The target is a winged helix-turn-helix transcriptional regulator from Actinomycetes.

Target sequence: MSGLSTAVRVRILAHLLDSPATVTELTQDLGLSQAAVSNHLRILRHLNLAKGTREGKNVVYSLPDNHVRTMISEIFEHIQHEDDDFQ

Starting binder: PSAREFRRRARRMFREMRRYYRRHREQLNDTARELLDDVQDAFEAEPSDESNNRAFDLLFDLLLQMVVYAPPGARRLLREFRELMQ

Predicted starting complex, target first:
């Protein structure tokens, strides 16, 4: 179902919240092809949600600044307090 | 949910995103404007698995833009999005 493919960019962002990563590291973490991961990263860069920095022979991807980090982190920490009240 | 039901719910989310930006034009950046146009175009294309998948991918990208750059608009939509991903 198409839902899994649309969730991939969320999973990449979750990884980048934890640590910067190369394409190889993301393919290993997510179980996706290098071509698929690279394409998702290109999209995230276009959206200003990831940046690539060359470190030696590899490009390392990370969140571009603290504003992006804060907003994305709020998604993963269930920032809507009303959801907590329903439990 | 069926593909038709899934598409209907996605179009509703898009309509709410458009409404939000119409009411809060100061939060509309060039990336979001581009995405709004792209999502609209994807929904106007002949329905197919391919066009539906494209519309959903673009809608997701628009949601990510709202999370970061228009958080109040994104908040209500996150619950609906989680349900679509289940």

All structures and binding outcomes here are computed predictions, untested by experiment.

What does Gln65→Tyr + Pro71→Ser do to the starting binder, our initial template? Predicted binding is far weaker. In the template, Gln65 on helix 3 rests against target Leu47 and hydrogen-bonds to its backbone, while the loop residue Pro71 grazes target Met71. The mutant cannot be placed reliably on the target, and neither swap can be singled out.

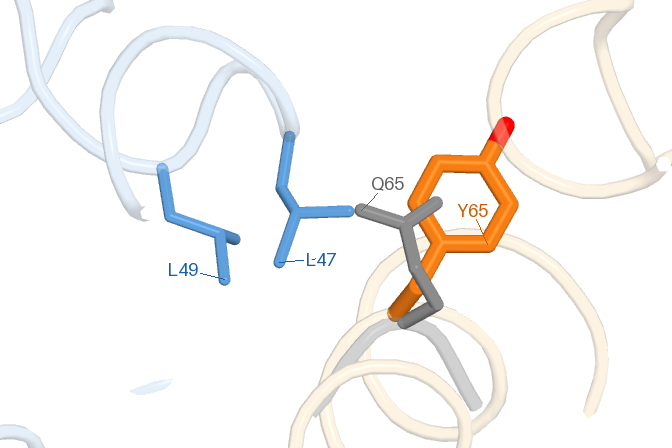
Gln65→Tyr is shown near target Leu47 and Leu49, with the old side chain gray, the new one orange and target residues blue. The close-ups each come from a single predicted structure, whose polar contacts are dashed; only those that persist from model to model count as bonds in the text.

How does Glu46→Pro + Pro71→Ser fare? It underperforms badly in silico. Binder Glu46, also in a loop, has no lasting target contact to lose, yet the mutant finds no dependable binding position. Proline restricts the backbone, so adding one and removing another may change how the helices sit.

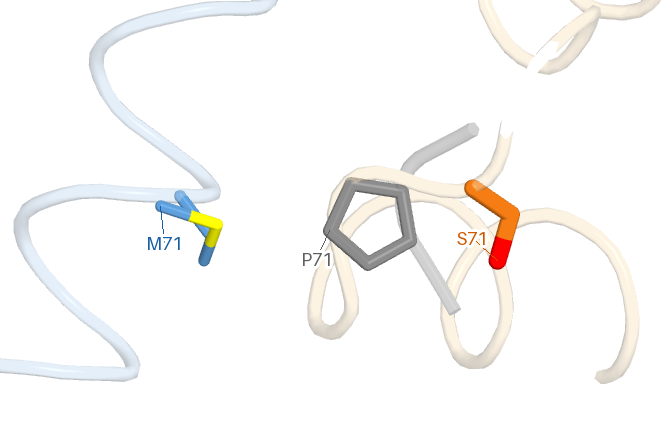
Pro71→Ser is overlaid on the template's pose beside target Met71.

What about Gln65→Tyr + Glu80→Met? Predicted binding is stronger, and this mutant becomes the template. Binder Tyr65 still leans on target Leu47, without the hydrogen bond, while position 80 on helix 4 makes no steady contact before or after. The binder shifts: its Leu64 trades target Leu13 for Ile75, and its Tyr69 now touches target Asn48 and hydrogen-bonds to that residue's backbone. The new seating may explain the gain, though the credit cannot be divided between the swaps.

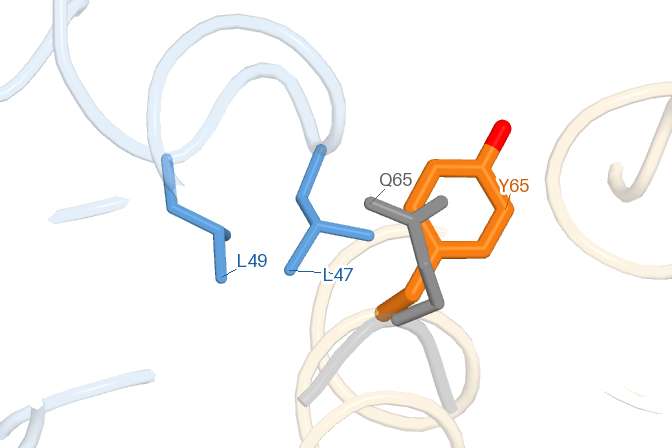
Gln65→Tyr appears with target Leu47 and Leu49.

How does helix 4 respond to Arg75→Leu? Predicted binding is much weaker. The arginine only brushes target His78, whereas leucine settles against it, but binder Glu34 loses its hydrogen bond to target His46. A closer local fit may come at the expense of another part of the interface.

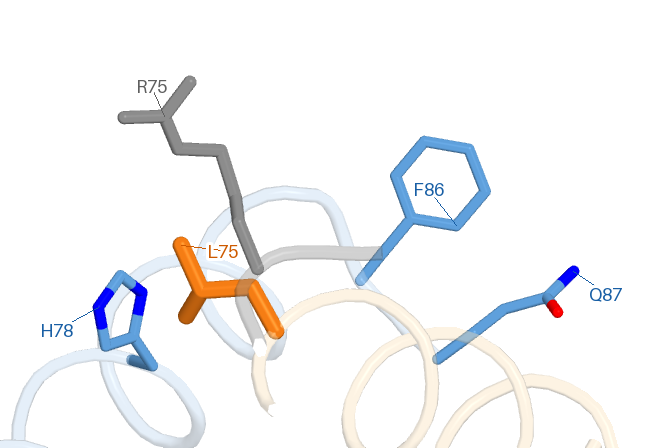
Arg75→Leu is drawn with target His78, Phe86 and Gln87.

What happens with Thr31→Trp + Phe81→Trp? The mutant underperforms by a wide margin in silico. On binder helix 2, Trp31 presses on target Leu47, which threonine only skims, but on helix 4, Trp81 loses most of phenylalanine's contact with target Ile79. The binder moves, bringing its Arg82 onto target His78 while its Glu34 lets go of target His46 and its Phe56 and Asp57 lose contacts with target Thr6. The added bulk may pry it out of place.

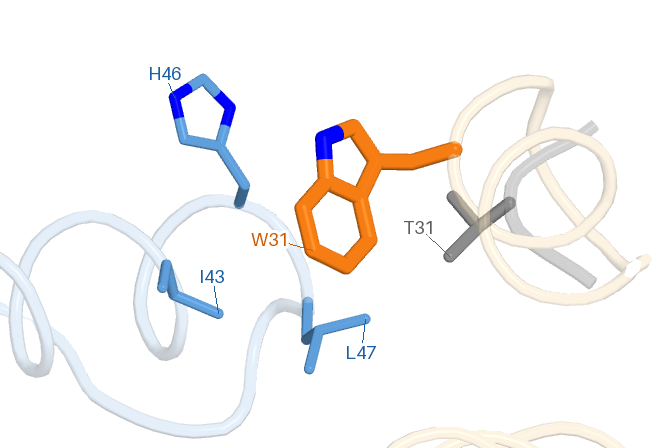
Thr31→Trp is shown with target Ile43, His46 and Leu47.

Where does Leu35→Lys + Tyr65→Phe lead? To far weaker predicted binding. Both original binder residues lie against target Leu47, and the mutant has no trustworthy placement. A charge beside that nonpolar side chain could be costly, but so could losing the tyrosine hydroxyl.

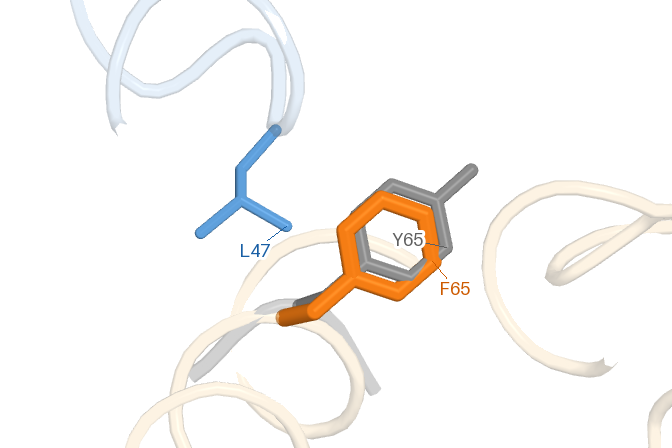
Tyr65→Phe is overlaid on the template's pose near target Leu47.

What comes of Tyr69→Ala + Ala74→Ser? This mutant outperforms the template in silico and replaces it. Ala69 on helix 3 gives up tyrosine's contacts with target Asn48, and position 74 on helix 4 has no steady partner either way. Binder Phe56 gains target Ser2, while binder Val68 and Arg82 lose target Ile72 and Glu82, respectively. These changes do not readily explain the gain, but they suggest the hydrogen bond to target Asn48 is dispensable.

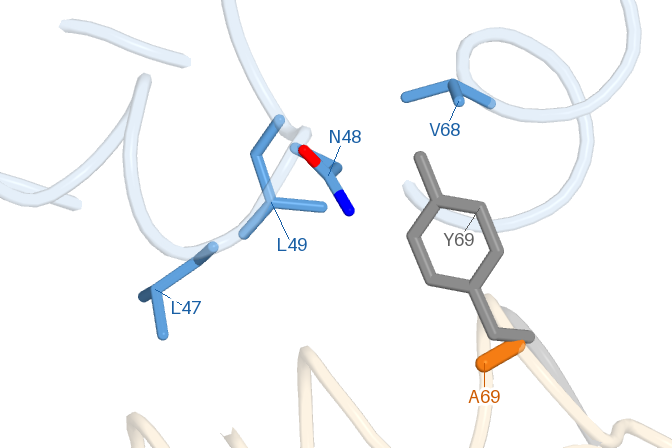
Tyr69→Ala appears with target Leu47, Asn48, Leu49 and Val68.

How does Glu34→Pro + Phe81→Leu compare? Its predicted binding is much weaker. Binder Pro34 cannot make glutamate's hydrogen bond to target His46 and may distort helix 2. Binder Leu81 meets target Ile75, replacing phenylalanine's light touch on target Ile79. Binder Leu64 meanwhile loses that same Ile75, and binder Asp57 loses its bond to the backbone of target Thr6. Either swap could be responsible.

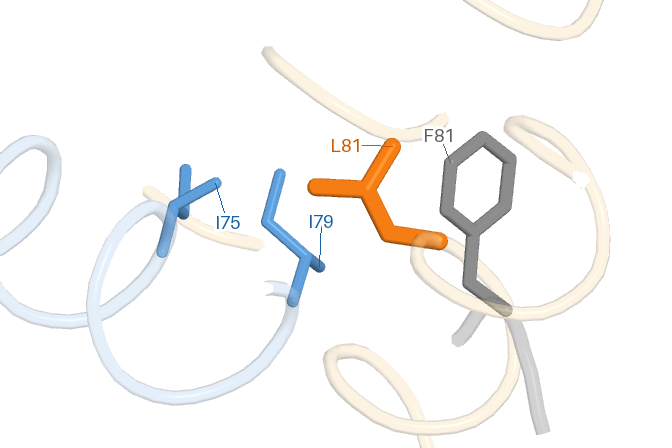
Phe81→Leu is drawn with target Ile75 and Ile79.

What does Glu34→Asp + Val68→Leu bring? The mutant underperforms severely in silico and cannot be positioned with confidence. In the template, binder Val68 nestles among target Leu49, Val68 and Met71, with a backbone hydrogen bond to target His67. Leucine may crowd that site, or the shorter aspartate may fail to reach target His46.

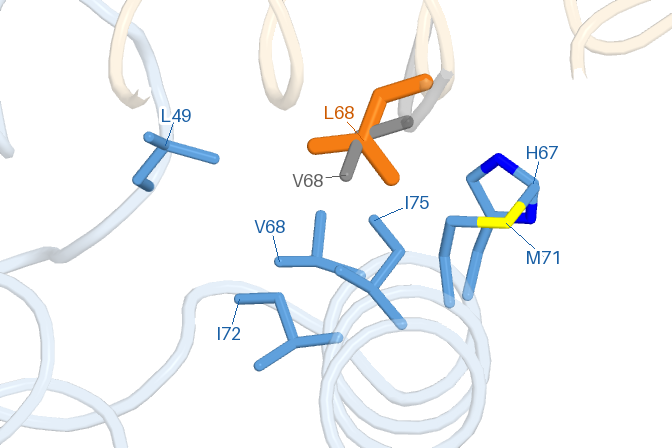
Binder Val68→Leu is shown among target Leu49, His67, Val68, Met71, Ile72 and Ile75.

What is the effect of Asn52→Ser on helix 3? Predicted binding is weaker. Neither side chain holds a target contact. Binder Asn53 and Phe56 lose target Gly3 and Ser2, respectively, although binder Val68 regains target Ile72. The effect appears indirect, perhaps through the seating of this end of the helix.

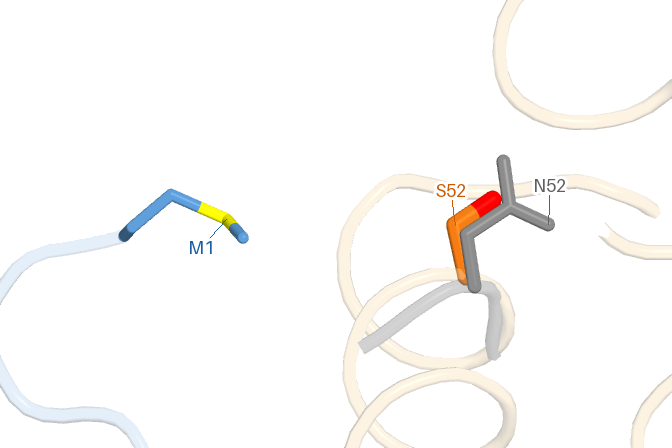
Asn52→Ser appears with target Met1.

And Asp57→Asn, farther along that helix? It underperforms in silico. Asparagine keeps both kinds of hydrogen bond to target Thr6, backbone and side chain, but loses aspartate's close fit with target Gly3 and Ser5. A negative charge plausibly suits this spot, near the start of a target helix and the positive target Arg9.

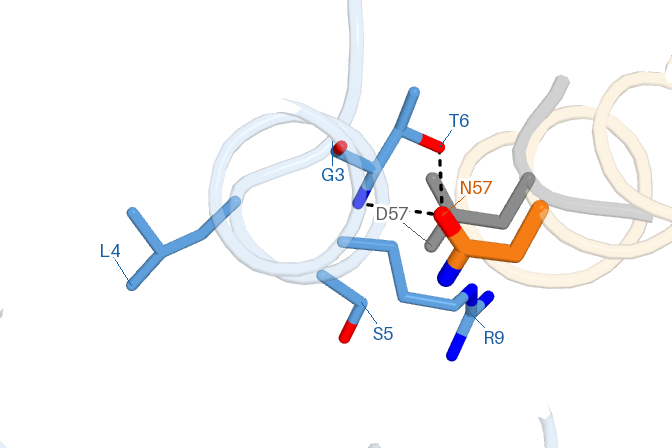
Asp57→Asn is drawn with target Gly3, Leu4, Ser5, Thr6 and Arg9.

How does the binder do with Pro1→Met + Pro71→Ser? Predicted binding becomes far weaker. Its first residue makes no steady contact in either form, but Pro71 rests on target Met71 and serine does not. Binder Met85 also loses target Ile79, and contacts with target Ser2 and Gly3 slip. Pro71→Ser is the likelier cause, given the earlier mutants carrying it, though it is not tested alone.

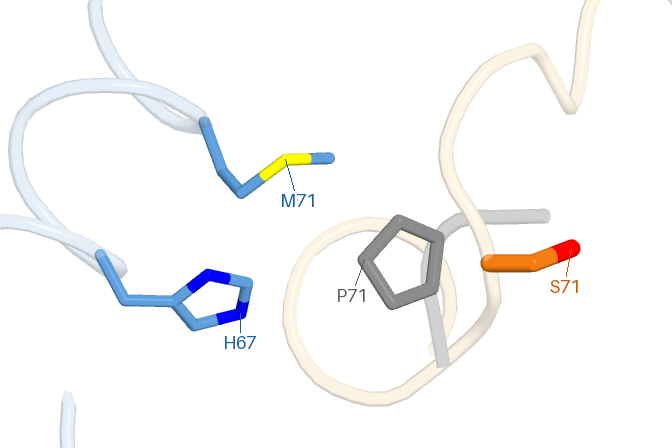
Pro71→Ser is shown with target His67 and Met71.

What follows from Phe6→Ala + Asp57→Tyr? The mutant greatly underperforms in silico, with no reliable bound arrangement. Tyrosine may be too large for aspartate's place against target Gly3, Ser5 and Thr6. Binder Phe6 on helix 1 has no steady target contact, but trimming it could loosen the binder's own fold.

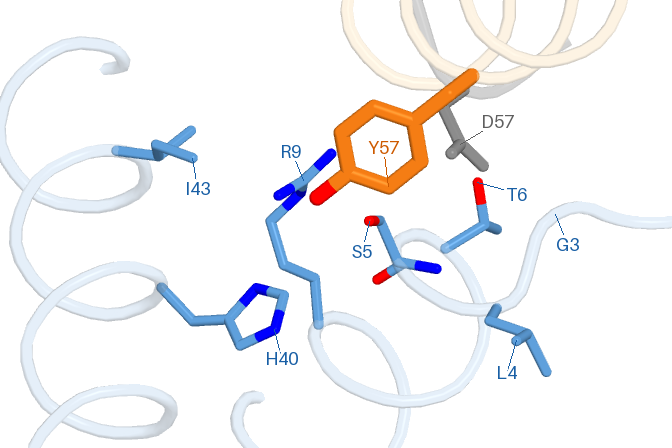
Asp57→Tyr is overlaid on the template's pose near target Gly3, Ser5, Thr6, Arg9, His40 and Ile43.

What if the swaps are Glu34→Tyr + Leu78→Gln? Predicted binding is much weaker, and the binder's placement becomes uncertain. The template's Leu78 on helix 4 lies against target Ile75 and His78, where polar glutamine may fit poorly. Losing the glutamate that bonds to target His46 could matter as well.

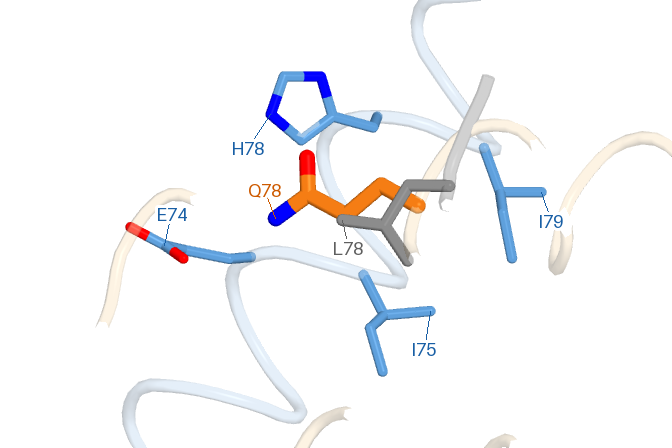
Leu78→Gln appears with target Glu74, Ile75, His78 and Ile79.

How does Pro1→Met + Met66→Pro turn out? It underperforms heavily in silico, and no credible complex emerges. Neither original binder residue steadily touches the target. Proline lacks the backbone hydrogen that a helix needs, so Pro66 may bend helix 3, which carries much of the interface.

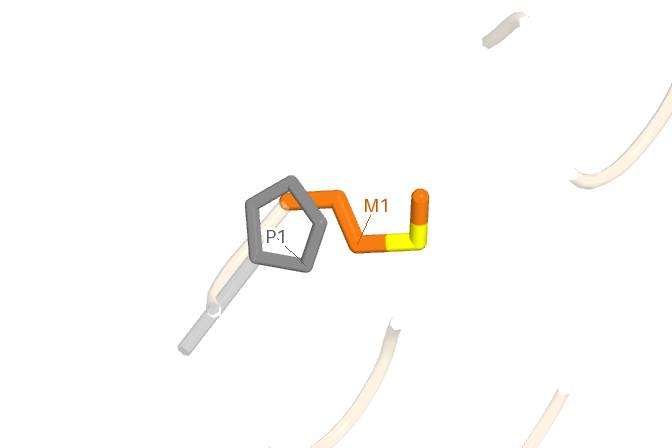
Pro1→Met is overlaid on the template's pose, with no target residue close enough to draw.

What does Met85→Phe do near the end of helix 4? It makes predicted binding far weaker. Methionine lies against target Ile79, whereas phenylalanine finds no lasting partner. Contacts regained elsewhere with target Ile72 and Glu82 do not compensate. A flexible side chain may reach where a rigid ring cannot.

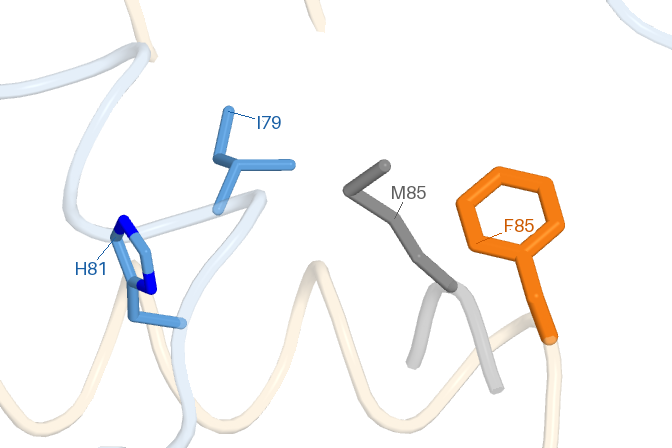
Met85→Phe is drawn with target Ile79 and His81.

How about Leu78→Ile? The mutant outperforms in silico and becomes the template. Isoleucine keeps leucine's contacts with target Ile75 and His78, while binder Phe56 takes over from Asn53 against target Gly3. Branching closer to the backbone may improve the nonpolar fit, although the contacts alone do not show why.

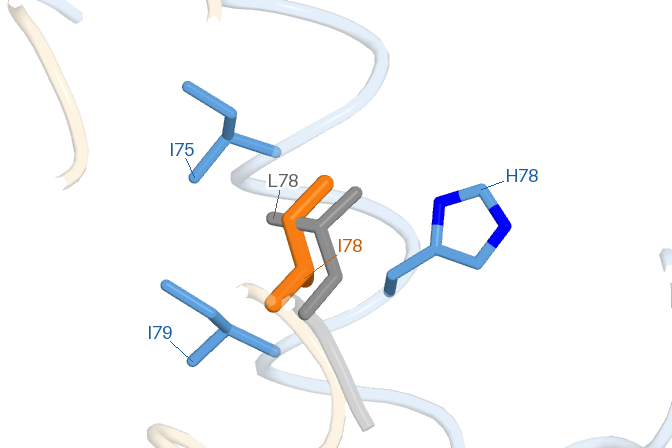
Leu78→Ile is shown with target Ile75, His78 and Ile79.

What results from Tyr65→Met + Pro71→Asn? Predicted binding is much weaker, and the mutant has no dependable position on the target. The swaps remove the binder rings that rest on target Leu47 and Met71. The result fits a need for proline in this loop, but Met65 may contribute too.

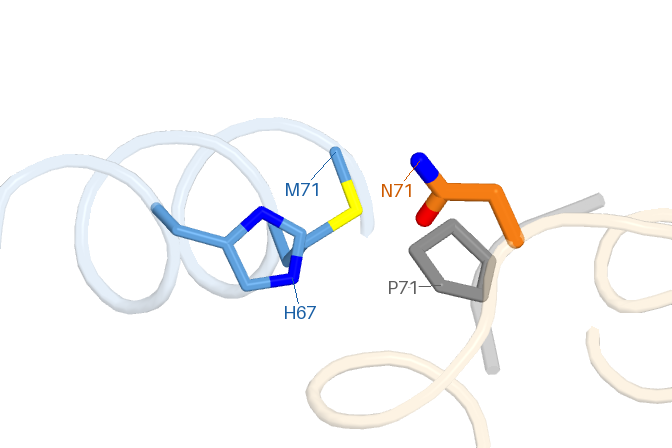
Pro71→Asn appears with target His67 and Met71.

The best design overall carries Gln65→Tyr + Tyr69→Ala + Ala74→Ser + Leu78→Ile + Glu80→Met. It far outperforms the starting binder in silico, and its interface is predicted with confidence.

Its sequence is: PSAREFRRRARRMFREMRRYYRRHREQLNDTARELLDDVQDAFEAEPSDESNNRAFDLLFDLLLYMVVAAPPGSRRLIRMFRELMQ

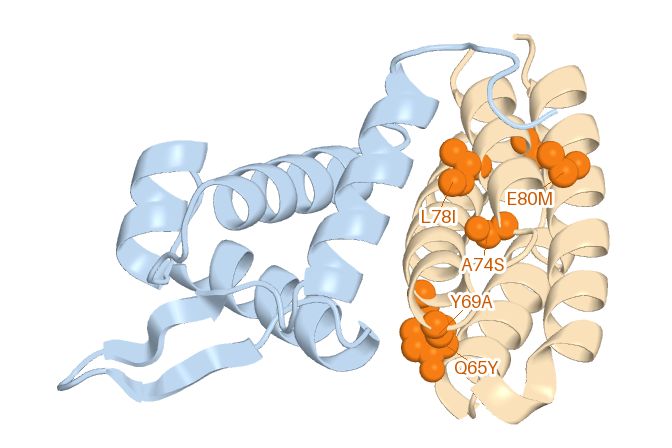
The whole final complex is shown with the target pale blue, the binder pale orange and side chains that differ from the start as orange spheres.

The predictions favor a largely nonpolar face on binder helix 3. Its Phe56 and Phe60 cover target Ser2, Gly3, Thr6 and Val10, its Tyr65 rests on target Leu47, and its Leu64, Val67 and Val68 meet the patch around target Leu49, Met71 and Ile75. Acidic binder residues supply the polar anchors: Glu34 hydrogen-bonds to target His46, Asp61 forms a salt bridge with target Arg9, and Asp57 bonds to target Thr6, where it is preferred to asparagine.

Beyond helix 3, the predictions favor keeping binder Pro71 against target Met71. On binder helix 4, they prefer Arg75, which ends up against target Phe86, to leucine, and Ile78 to leucine against target Ile75 and His78. Binder Phe81, Arg82 and flexible Met85 gather around target Ile79, and phenylalanine is best avoided at binder position 85. With less certainty, because the swaps come in pairs, the predictions also discourage prolines within helices, bulkier side chains at binder positions 31, 57, 68 and 81, and charged or polar ones at 35 and 78.